Edits to a minibinder against Fokinia RuvC

The target is RuvC from Fokinia, an endonuclease that resolves crossover junctions in DNA; the sequence used may be one domain of the protein. The site spans an exposed β-strand and the helices and loops on either side, and the design is a 76-residue minibinder. All structures and binding effects described here are model predictions, not experimental findings.

Target sequence: MTYHVIGIDPGLRTTGWAILVKDKQNRNIHHAASGIIQSTNYQDDAERLYHIFAQLKEVIKYFSIDFAAIENTYVNKNAKTSIRLAQTRTAAMLACREHDISIKEYQAKTIKKRISGNGNADKETIMQYICLHLDIKIEEISPKIVMDQSDAIAIALCCISEID

Starting design: MSKYEIKAKNERDARGGIRFLRKELGIELENIEIDGNVARYEAESAPDFDESYITLPPDEDDNDEGIYEFSIKRID

Predicted complex (target, then binder):
């Protein structure tokens, strides 16, 4: 019997998602799938947000998700960017809500500290700890995956690690 | 039945996509055709994801495990 967690990393150009699975008996955690949702090349915000929403629903449909995890967003000085990130987070939350999935929010420092013991660890260090926790050979991780998806994987790992 | 297409960088990853659908998601696929880095198949319902990266267990006849990269698109 297993728990499935989706980590969601909303962004301006792409939204990252990662699904981790935890076995309830032996408590092993493994990476099931991860990906990105492209949100460029839309001239209409409604169409862009619907695409993000629809893609997340599609992912959730096939993986039987128990919990969703999203990183808390720090409001920056660029109002347009902050609004677009909030819109993207909303699309993700609605996709989860339609499937009655509980959403958990984490601060970046909490995620980093839980994964590596250091709330200020850099991206390379976080990825090394991710590979350790997930029993993934780090030499098999392409730079593209580190760049595009490590944040979503970290968010999911932070959440699923606290589930009994 | 709907028609789907997996696109990957090579045949290994295209076959990895087929294996993922059948074994990890338990989806029944019909009329599977693999042509280089592209696989086509039919299913009653199957994913239509943007870019995806998937960790697969080792093949029984091949100890090759790792991250497989492919995308899936409904084509009908």
């Amino acid at each position: 019997m297993t728990y499935h967690v989706i980590g969601i990393d909303p962004g301006l150009r792409t939204t990252g998602w990662a699904i981790l699975v935890k076995d309830k008996q032996n408590r092993n955690i493994h990476h099931a799938a991860s990906g990105i949702i492209q949100s460029t090349n839309y001239q209409d915000d409604a169409e862009r947000l619907y695409h993000i929403f629809a893609q997340l629903k599609e992912v959730i449909k096939y993986f039987s998700i128990d919990f969703a995890a999203i990183e808390n967003t720090y409001v920056n000085k660029n109002a347009k960017t902050s609004i677009r990130l909030a819109q993207t987070r909303t699309a993700a939350m609605l996709a989860c809500r339609e499937h009655d999935i509980s959403i958990k929010e984490y601060q970046a420092k909490t995620i980093k500290k839980r994964i590596s013991g250091n709330g200020n660890a850099d991206k390379e260090t976080i990825m090394q700890y991710i590979c350790l926790h997930l029993d993934i050979k780090i030499e098999e991780i392409s730079p593209k995956i580190v760049m595009d998806q490590s944040d979503a994987i970290a968010i999911a790992l932070c959440c699923i690690s606290e589930i009994d | 039945m709907s028609k789907y297409e997996i696109k990957a960088k090579n045949e290994r990853d295209a076959r990895g996509g087929i294996r993922f659908l059948r074994k990890e998601l338990g989806i029944e696929l019909e009329n599977i055709e693999i042509d280089g880095n592209v696989a086509r198949y039919e299913a009653e319902s199957a994913p239509d994801f943007d870019e995806s990266y998937i960790t697969l267990p080792p093949d029984e006849d091949d100890n090759d495990e790792g991250i497989y990269e492919f995308s899936i698109k409904r084509i009908d």

Each variant is compared with the parent, the best design up to that point. Edited residues belong to the binder, and the residues they contact belong to the target.

Variant 1. Y53L and I54V alter the binder's fourth strand. Tyr53 pairs its backbone with target Ser34 and packs against Ile145 and Gln149, while Ile54 rests on Ala33. Following these edits, the complex is predicted to be more stable, and the variant becomes the parent. Leu53 contacts Trp17, and Val54 takes over the Ser34 pairing and meets Ile145. The smaller side chains may let the strand settle in a different register.

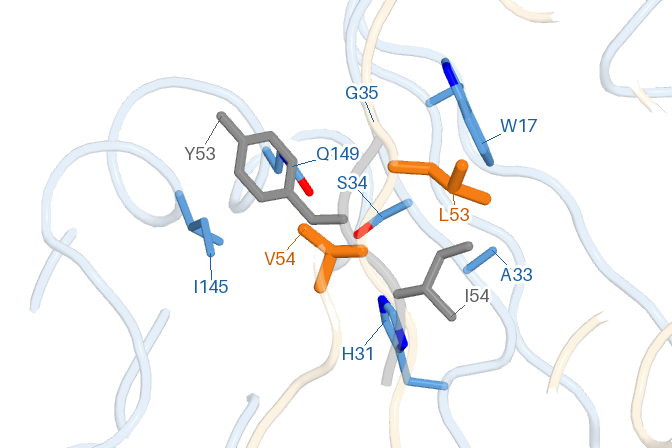
Y53L and I54V near target Trp17, Ala33, Ser34 and Ile145, with old side chains gray, new ones orange and target residues blue. Here and below, any dashes link polar atoms that lie close in one sampled model; the description keeps to bonds found in a majority of the models.

Variant 2. E51Q and L56G change two loop residues: Glu51 lies against target Ile36 and Gln38, and Leu56 against His31 and Ile136. Predicted affinity is essentially unaltered, and the parent stays. The binder shifts, Gln51 keeps Ile36 and bonds through its backbone to Gln149, and Gly56 has no lasting contact. New contacts elsewhere may offset the lost leucine packing.

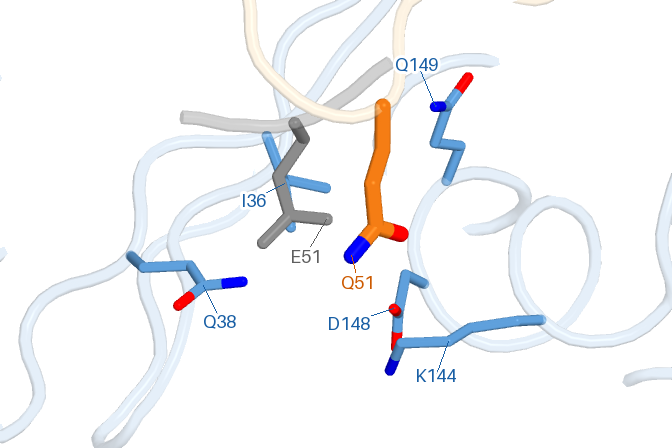
E51Q near target Ile36, Gln38 and Gln149, with the old binder superimposed on the new pose.

Variant 3. F49K and E65G replace loop residues Phe49, which packs against target Glu58 and Val59, and Glu65, which forms a salt bridge with Lys137 close to Glu140. Calculations indicate that the pair strongly disfavors complex formation, and it is dropped. No reliable binding pose emerges. A charge on a nonpolar patch and the loss of a salt bridge are both plausible causes.

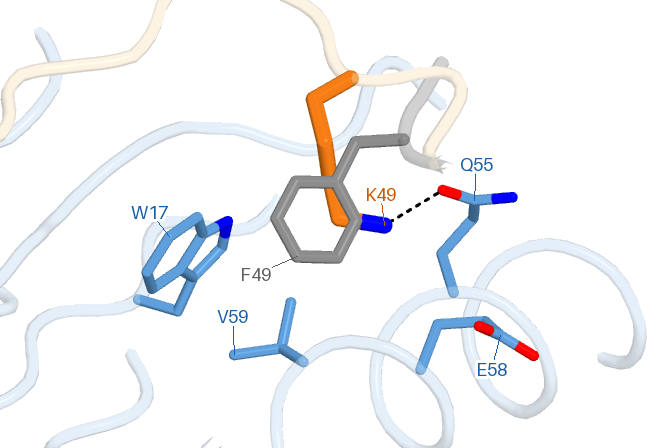
F49K with target Trp17, Glu58 and Val59.

Variant 4. E24K and I67E each introduce a new charge. Glu24, in the first helix, hydrogen-bonds to target His30 and touches Ala32; Ile67, in the fifth strand, grazes Glu140, Ile141 and Ile145. The modelled complex is less stable, so neither edit is kept. The binder moves, Lys24 loses steady contact, and Glu67 bonds to the Ser142 backbone and lies on Ile145. A carboxylate may suit this largely nonpolar spot poorly.

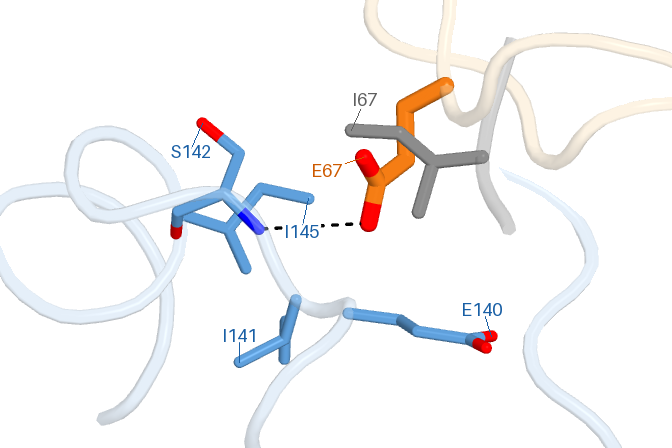
I67E near target Glu140, Ile141, Ser142 and Ile145.

Variant 5. E24Q and D50P change Glu24, with its His30 and Ala32 contacts, and loop residue Asp50, which packs against target His51 and Gln55 and bonds to the latter through its backbone. Expected affinity is about the same, and the parent is retained. Gln24 only brushes Ala32, and Pro50 only brushes Gln55, suggesting that the lost contacts contribute little in this parent.

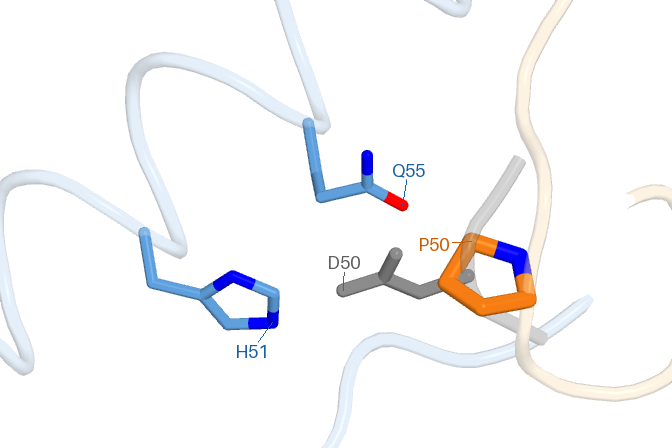
D50P beside target His51 and Gln55.

Variant 6. I32V and F49W change Ile32, a loop residue with no steady target contact, and Phe49, which lies on target Glu58 and Val59. Calculations indicate that the pair favors complex formation, and it is carried forward. In a shifted pose, Trp49 packs against Trp17, Val59 and Phe63, while Val32 stays clear of the target. The larger ring probably fills this hydrophobic patch better, although its effect is not isolated.

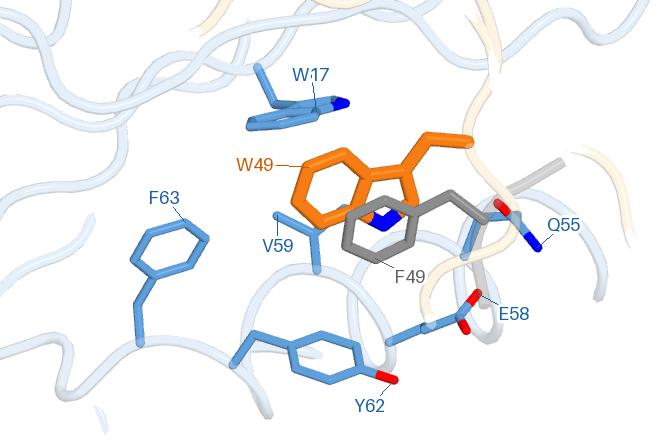
F49W among target Trp17, Val59, Tyr62 and Phe63.

Variant 7. P47E and E51L replace Pro47, a loop residue on target Tyr62, and Glu51. In this parent Glu51 packs on Ile36, bonds through its backbone to Ile36 and Gln149, and forms a salt bridge with Lys144 near Asp148. The complex is predicted to be less stable, and both edits are discarded. Glu47 moves to Glu58, while Leu51 keeps the backbone bonds and packs on Ile36, Lys144 and Ile145. The added packing apparently does not repay the lost ring contact and salt bridge.

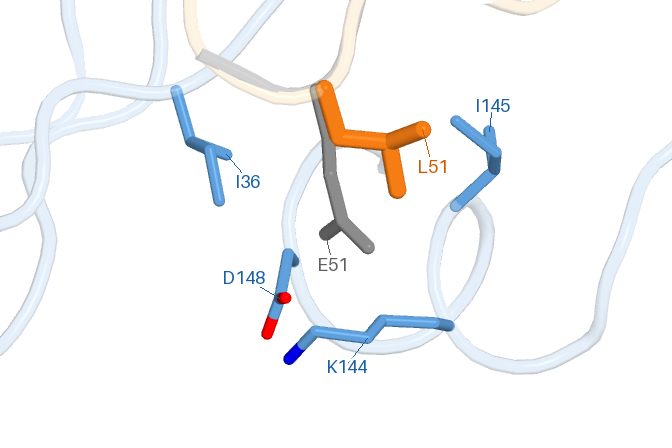
E51L near target Ile36, Lys144, Ile145 and Asp148.

Variant 8. S45D and S52T replace loop residue Ser45, hydrogen-bonded to target Lys61, and strand residue Ser52, which grazes Trp17, Ser34, Gly35 and Gln149. Predicted affinity improves, making this the new parent. Asp45 forms a salt bridge with Lys61, Thr52 remains peripheral, and binder Trp49 gains Tyr62. The charge pair may outweigh repulsion from nearby Glu58, and threonine's preference for strands could also help.

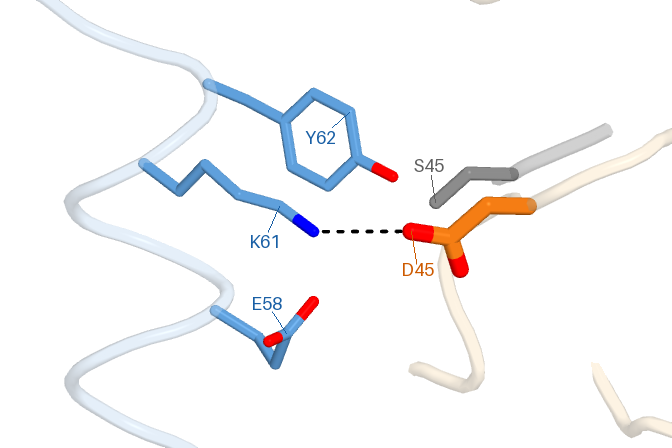
S45D beside target Glu58, Lys61 and Tyr62.

Variant 9. E51S and V54F change Glu51, which packs on target Ile36 and Ile145 and pairs with Lys144, and Val54, now resting on Ala33. Calculations indicate that complex formation is strongly disfavored, and the parent stays. Ser51 and Phe54 make only glancing contact with Ile36 and Ala33, respectively, and binder Thr55 loses its backbone bond to Ala32. Serine cannot replace the salt bridge, and phenylalanine may be too bulky for the strand junction.

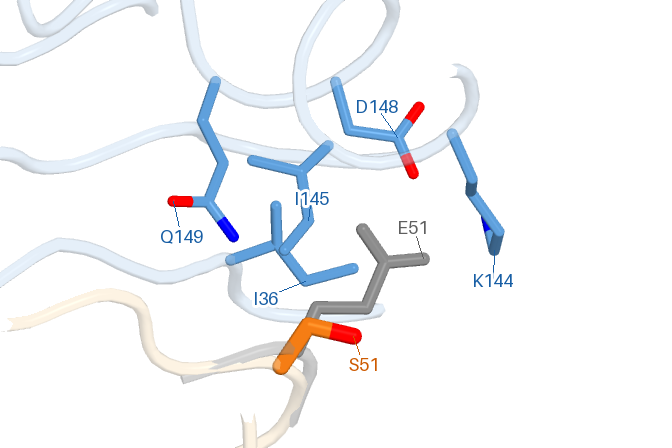
E51S near target Ile36, Lys144 and Ile145.

Variant 10. D50E and V54T alter Asp50, which now packs against target Ile36 and pairs with its backbone, and Val54, on Ala33. The modelled complex is far less stable, and the edits are dropped. The binder shifts: Glu50 leaves Ile36, Thr54 bonds to Ser34 and Gln149, and binder Glu51 loses its salt bridge. The new hydroxyl may draw the strand out of register.

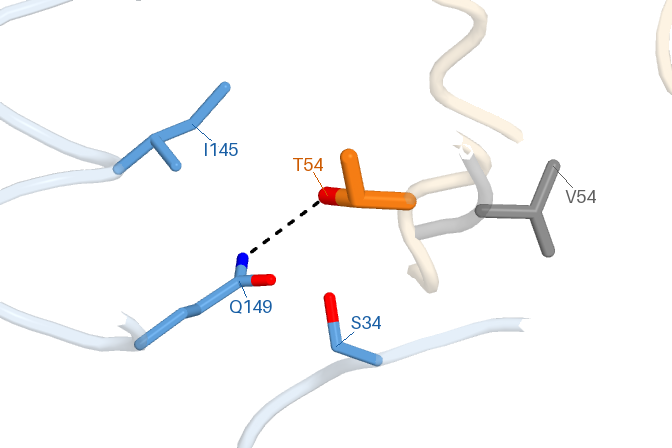
V54T near target Ser34, Ile145 and Gln149, with the old binder superimposed on the new pose.

Variant 11. K9R and T55Q change Lys9, a loop residue skimming target Glu140, and strand residue Thr55, which hydrogen-bonds to His31 and the Ala32 backbone. Expected affinity falls sharply, so the parent stands. Arg9 has no steady contact, Gln55 of the binder bonds to Ser34 and Gln149, and the displaced binder loses packing on Ile36. The long polar side chain seems to favor a poorer strand alignment despite its hydrogen bonds.

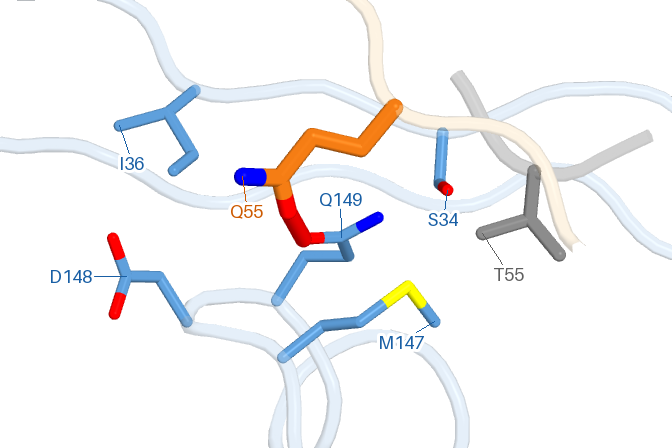
T55Q near target Ser34 and Gln149, with the old binder superimposed on the new pose.

Variant 12. V54S and I67M replace Val54, on target Ala33, and Ile67, now packed against Ile136 and Ile141. Calculations indicate that the pair strongly disfavors complex formation, and it is not kept. Ser54 bonds to Ser34 and Gln149, Met67 reaches His31, Ile141 and Ile145, and binder Glu51 loses Lys144. The resemblance to Thr54 suggests that a hydroxyl here misaligns the strand.

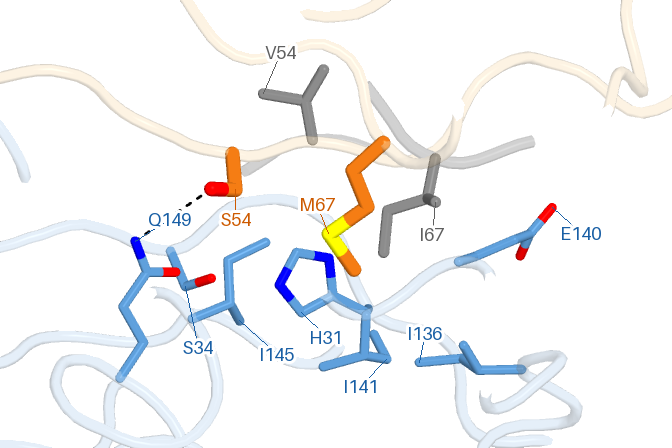
V54S and I67M near target His31, Ser34, Ile141, Ile145 and Gln149.

Variant 13. F20Y and E69D change helix residue Phe20, on target Ala33, and fifth-strand residue Glu69, which bonds to the side chain and backbone of Ser142 and packs on Ile145. The complex is predicted to be much less stable, and the parent is unchanged. Both new residues make only faint contact. Aspartate is probably too short to reach Ser142, and the tyrosine hydroxyl may fit poorly against nonpolar Ala33.

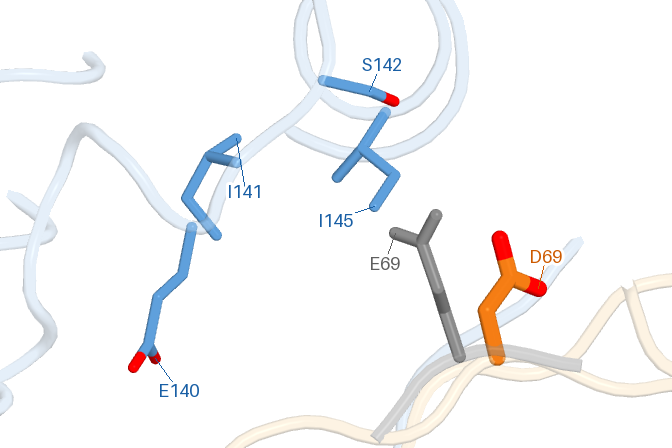
E69D near target Ser142 and Ile145.

Variant 14. T55A and I67V shorten Thr55, bonded to target His31 and Ala32, and Ile67, on Ile136 and Ile141. Predicted affinity is roughly unaltered, and the parent stays. Ala55 packs against His31, and Val67 against Ile136 and Glu140. Small side chains appear to be tolerated at both positions, and the Thr55 hydrogen bonds seem dispensable.

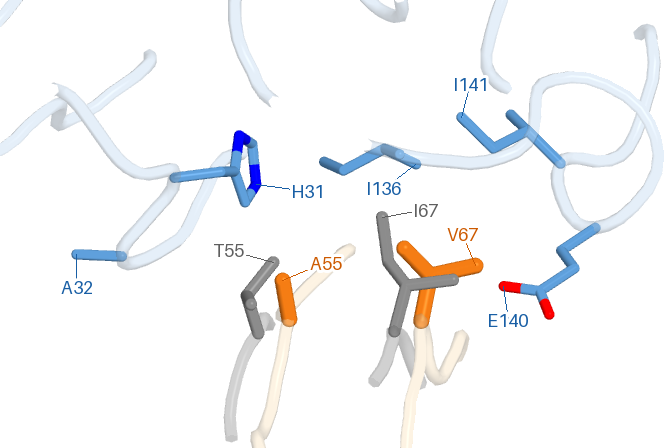
T55A and I67V near target His31, Ala32, Ile136 and Glu140.

Variant 15. A46L and E51M replace Ala46, a loop residue grazing target Tyr62, and Glu51, the partner of Lys144. Calculations indicate that complex formation is strongly disfavored, and both edits are discarded. Leu46 gains no contact. In a shifted pose, Met51 packs on Trp17, Ile37, Gln55 and Val59, while binder Trp49 loses Trp17 and binder Asp45 loses its salt bridge. Methionine may compete for the patch that tryptophan occupies.

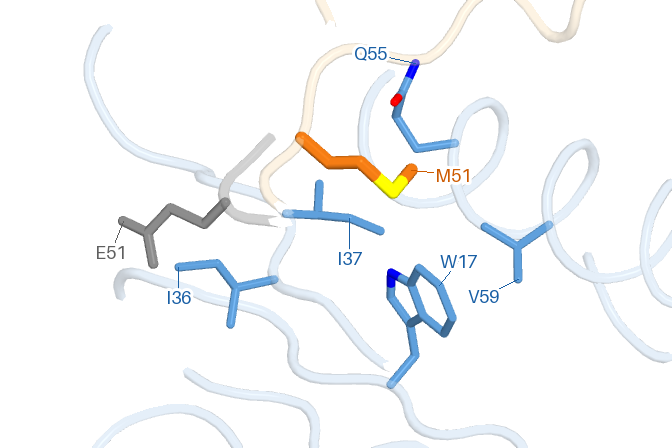
E51M among target Trp17, Ile37, Gln55 and Val59, with the old binder superimposed on the new pose.

Variant 16. P47A and L53T change Pro47, on target Tyr62, and Leu53, which now packs against His31, Ile141 and Ile145 and pairs with the Ser34 backbone. The modelled complex is less stable, so the parent is retained. Ala47 moves to Glu58, and binder Asp45 loses its salt bridge. Thr53 keeps the backbone pairing and bonds to Gln149 but gives up Ile141. A looser loop and reduced nonpolar packing could each contribute.

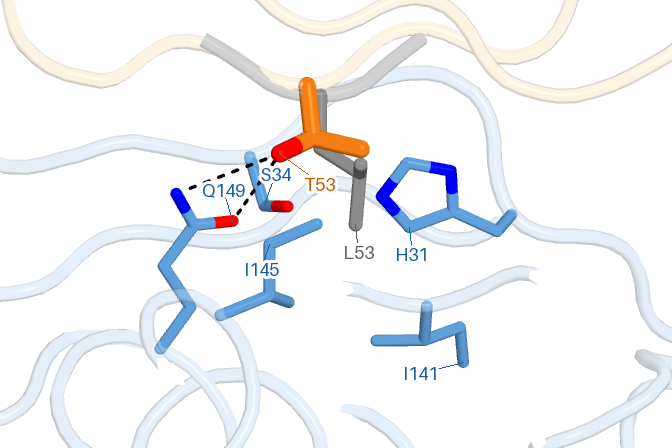
L53T near target His31, Ser34, Ile141, Ile145 and Gln149.

Variant 17. L53F and V54L enlarge Leu53, among target His31, Ile141 and Ile145, and Val54, on Ala33. Expected affinity is severely compromised, and the edits are dropped. Phe53 trades Ile141 for Ile153, and Leu54 stays on Ala33, but binder Phe20 loses Ala33 and binder Thr55 loses its backbone bond to Ala32. The extra bulk may pry the strands apart, although these modest contact changes do not fully explain so large a loss.

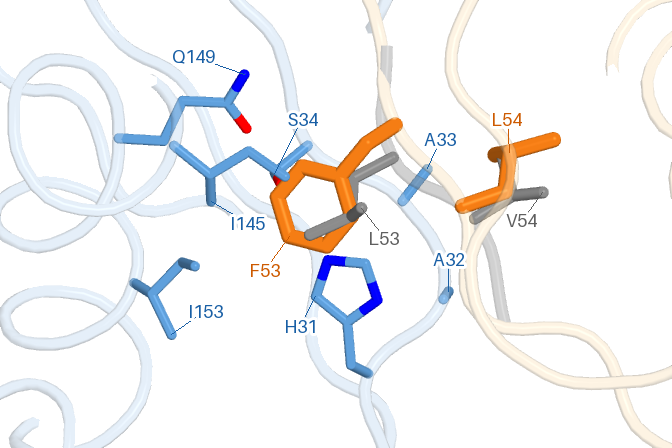
L53F and V54L near target His31, Ala32, Ala33, Ile145 and Ile153.

The best design overall is variant 8, which carries I32V, S45D, F49W, S52T, Y53L and I54V. It is predicted to bind far better than the starting design, with a confidently modelled interface.

Final design: MSKYEIKAKNERDARGGIRFLRKELGIELENVEIDGNVARYEAEDAPDWDETLVTLPPDEDDNDEGIYEFSIKRID

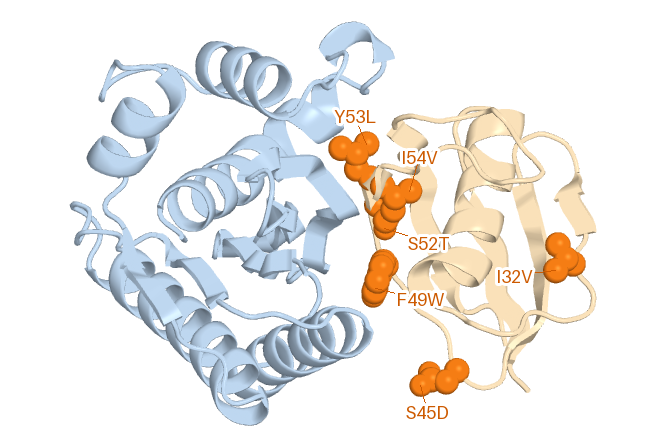
The whole final complex, with the target pale blue, the binder pale orange and side chains that differ from the start as orange spheres.

The predictions favor a binder that runs its backbone along target Ala32, Ser34 and Ile36 and covers the nonpolar patches on both sides. On one side, they favor a large aromatic residue at binder position 49, against target Trp17, Val59, Tyr62 and Phe63, with binder Leu25, Ile27 and Pro47 also covering Tyr62. On the other, they favor leucine at 53, against His31, Ile141 and Ile145, and a branched nonpolar residue at 67, against Ile136. Valine at 54 and phenylalanine at 20 suit target Ala33. Acidic residues complete the interface: aspartate at 45 for Lys61, glutamate at 51 for Lys144, and glutamate at 69 for Ser142.

The predictions argue against charge at 49 or 67, bulky or hydroxyl-bearing residues at 53 and 54, a long polar residue at 55, loss of the proline at 47, and a nonpolar or very short residue at 51. Because every variant carries two edits, these preferences for single positions remain inferences.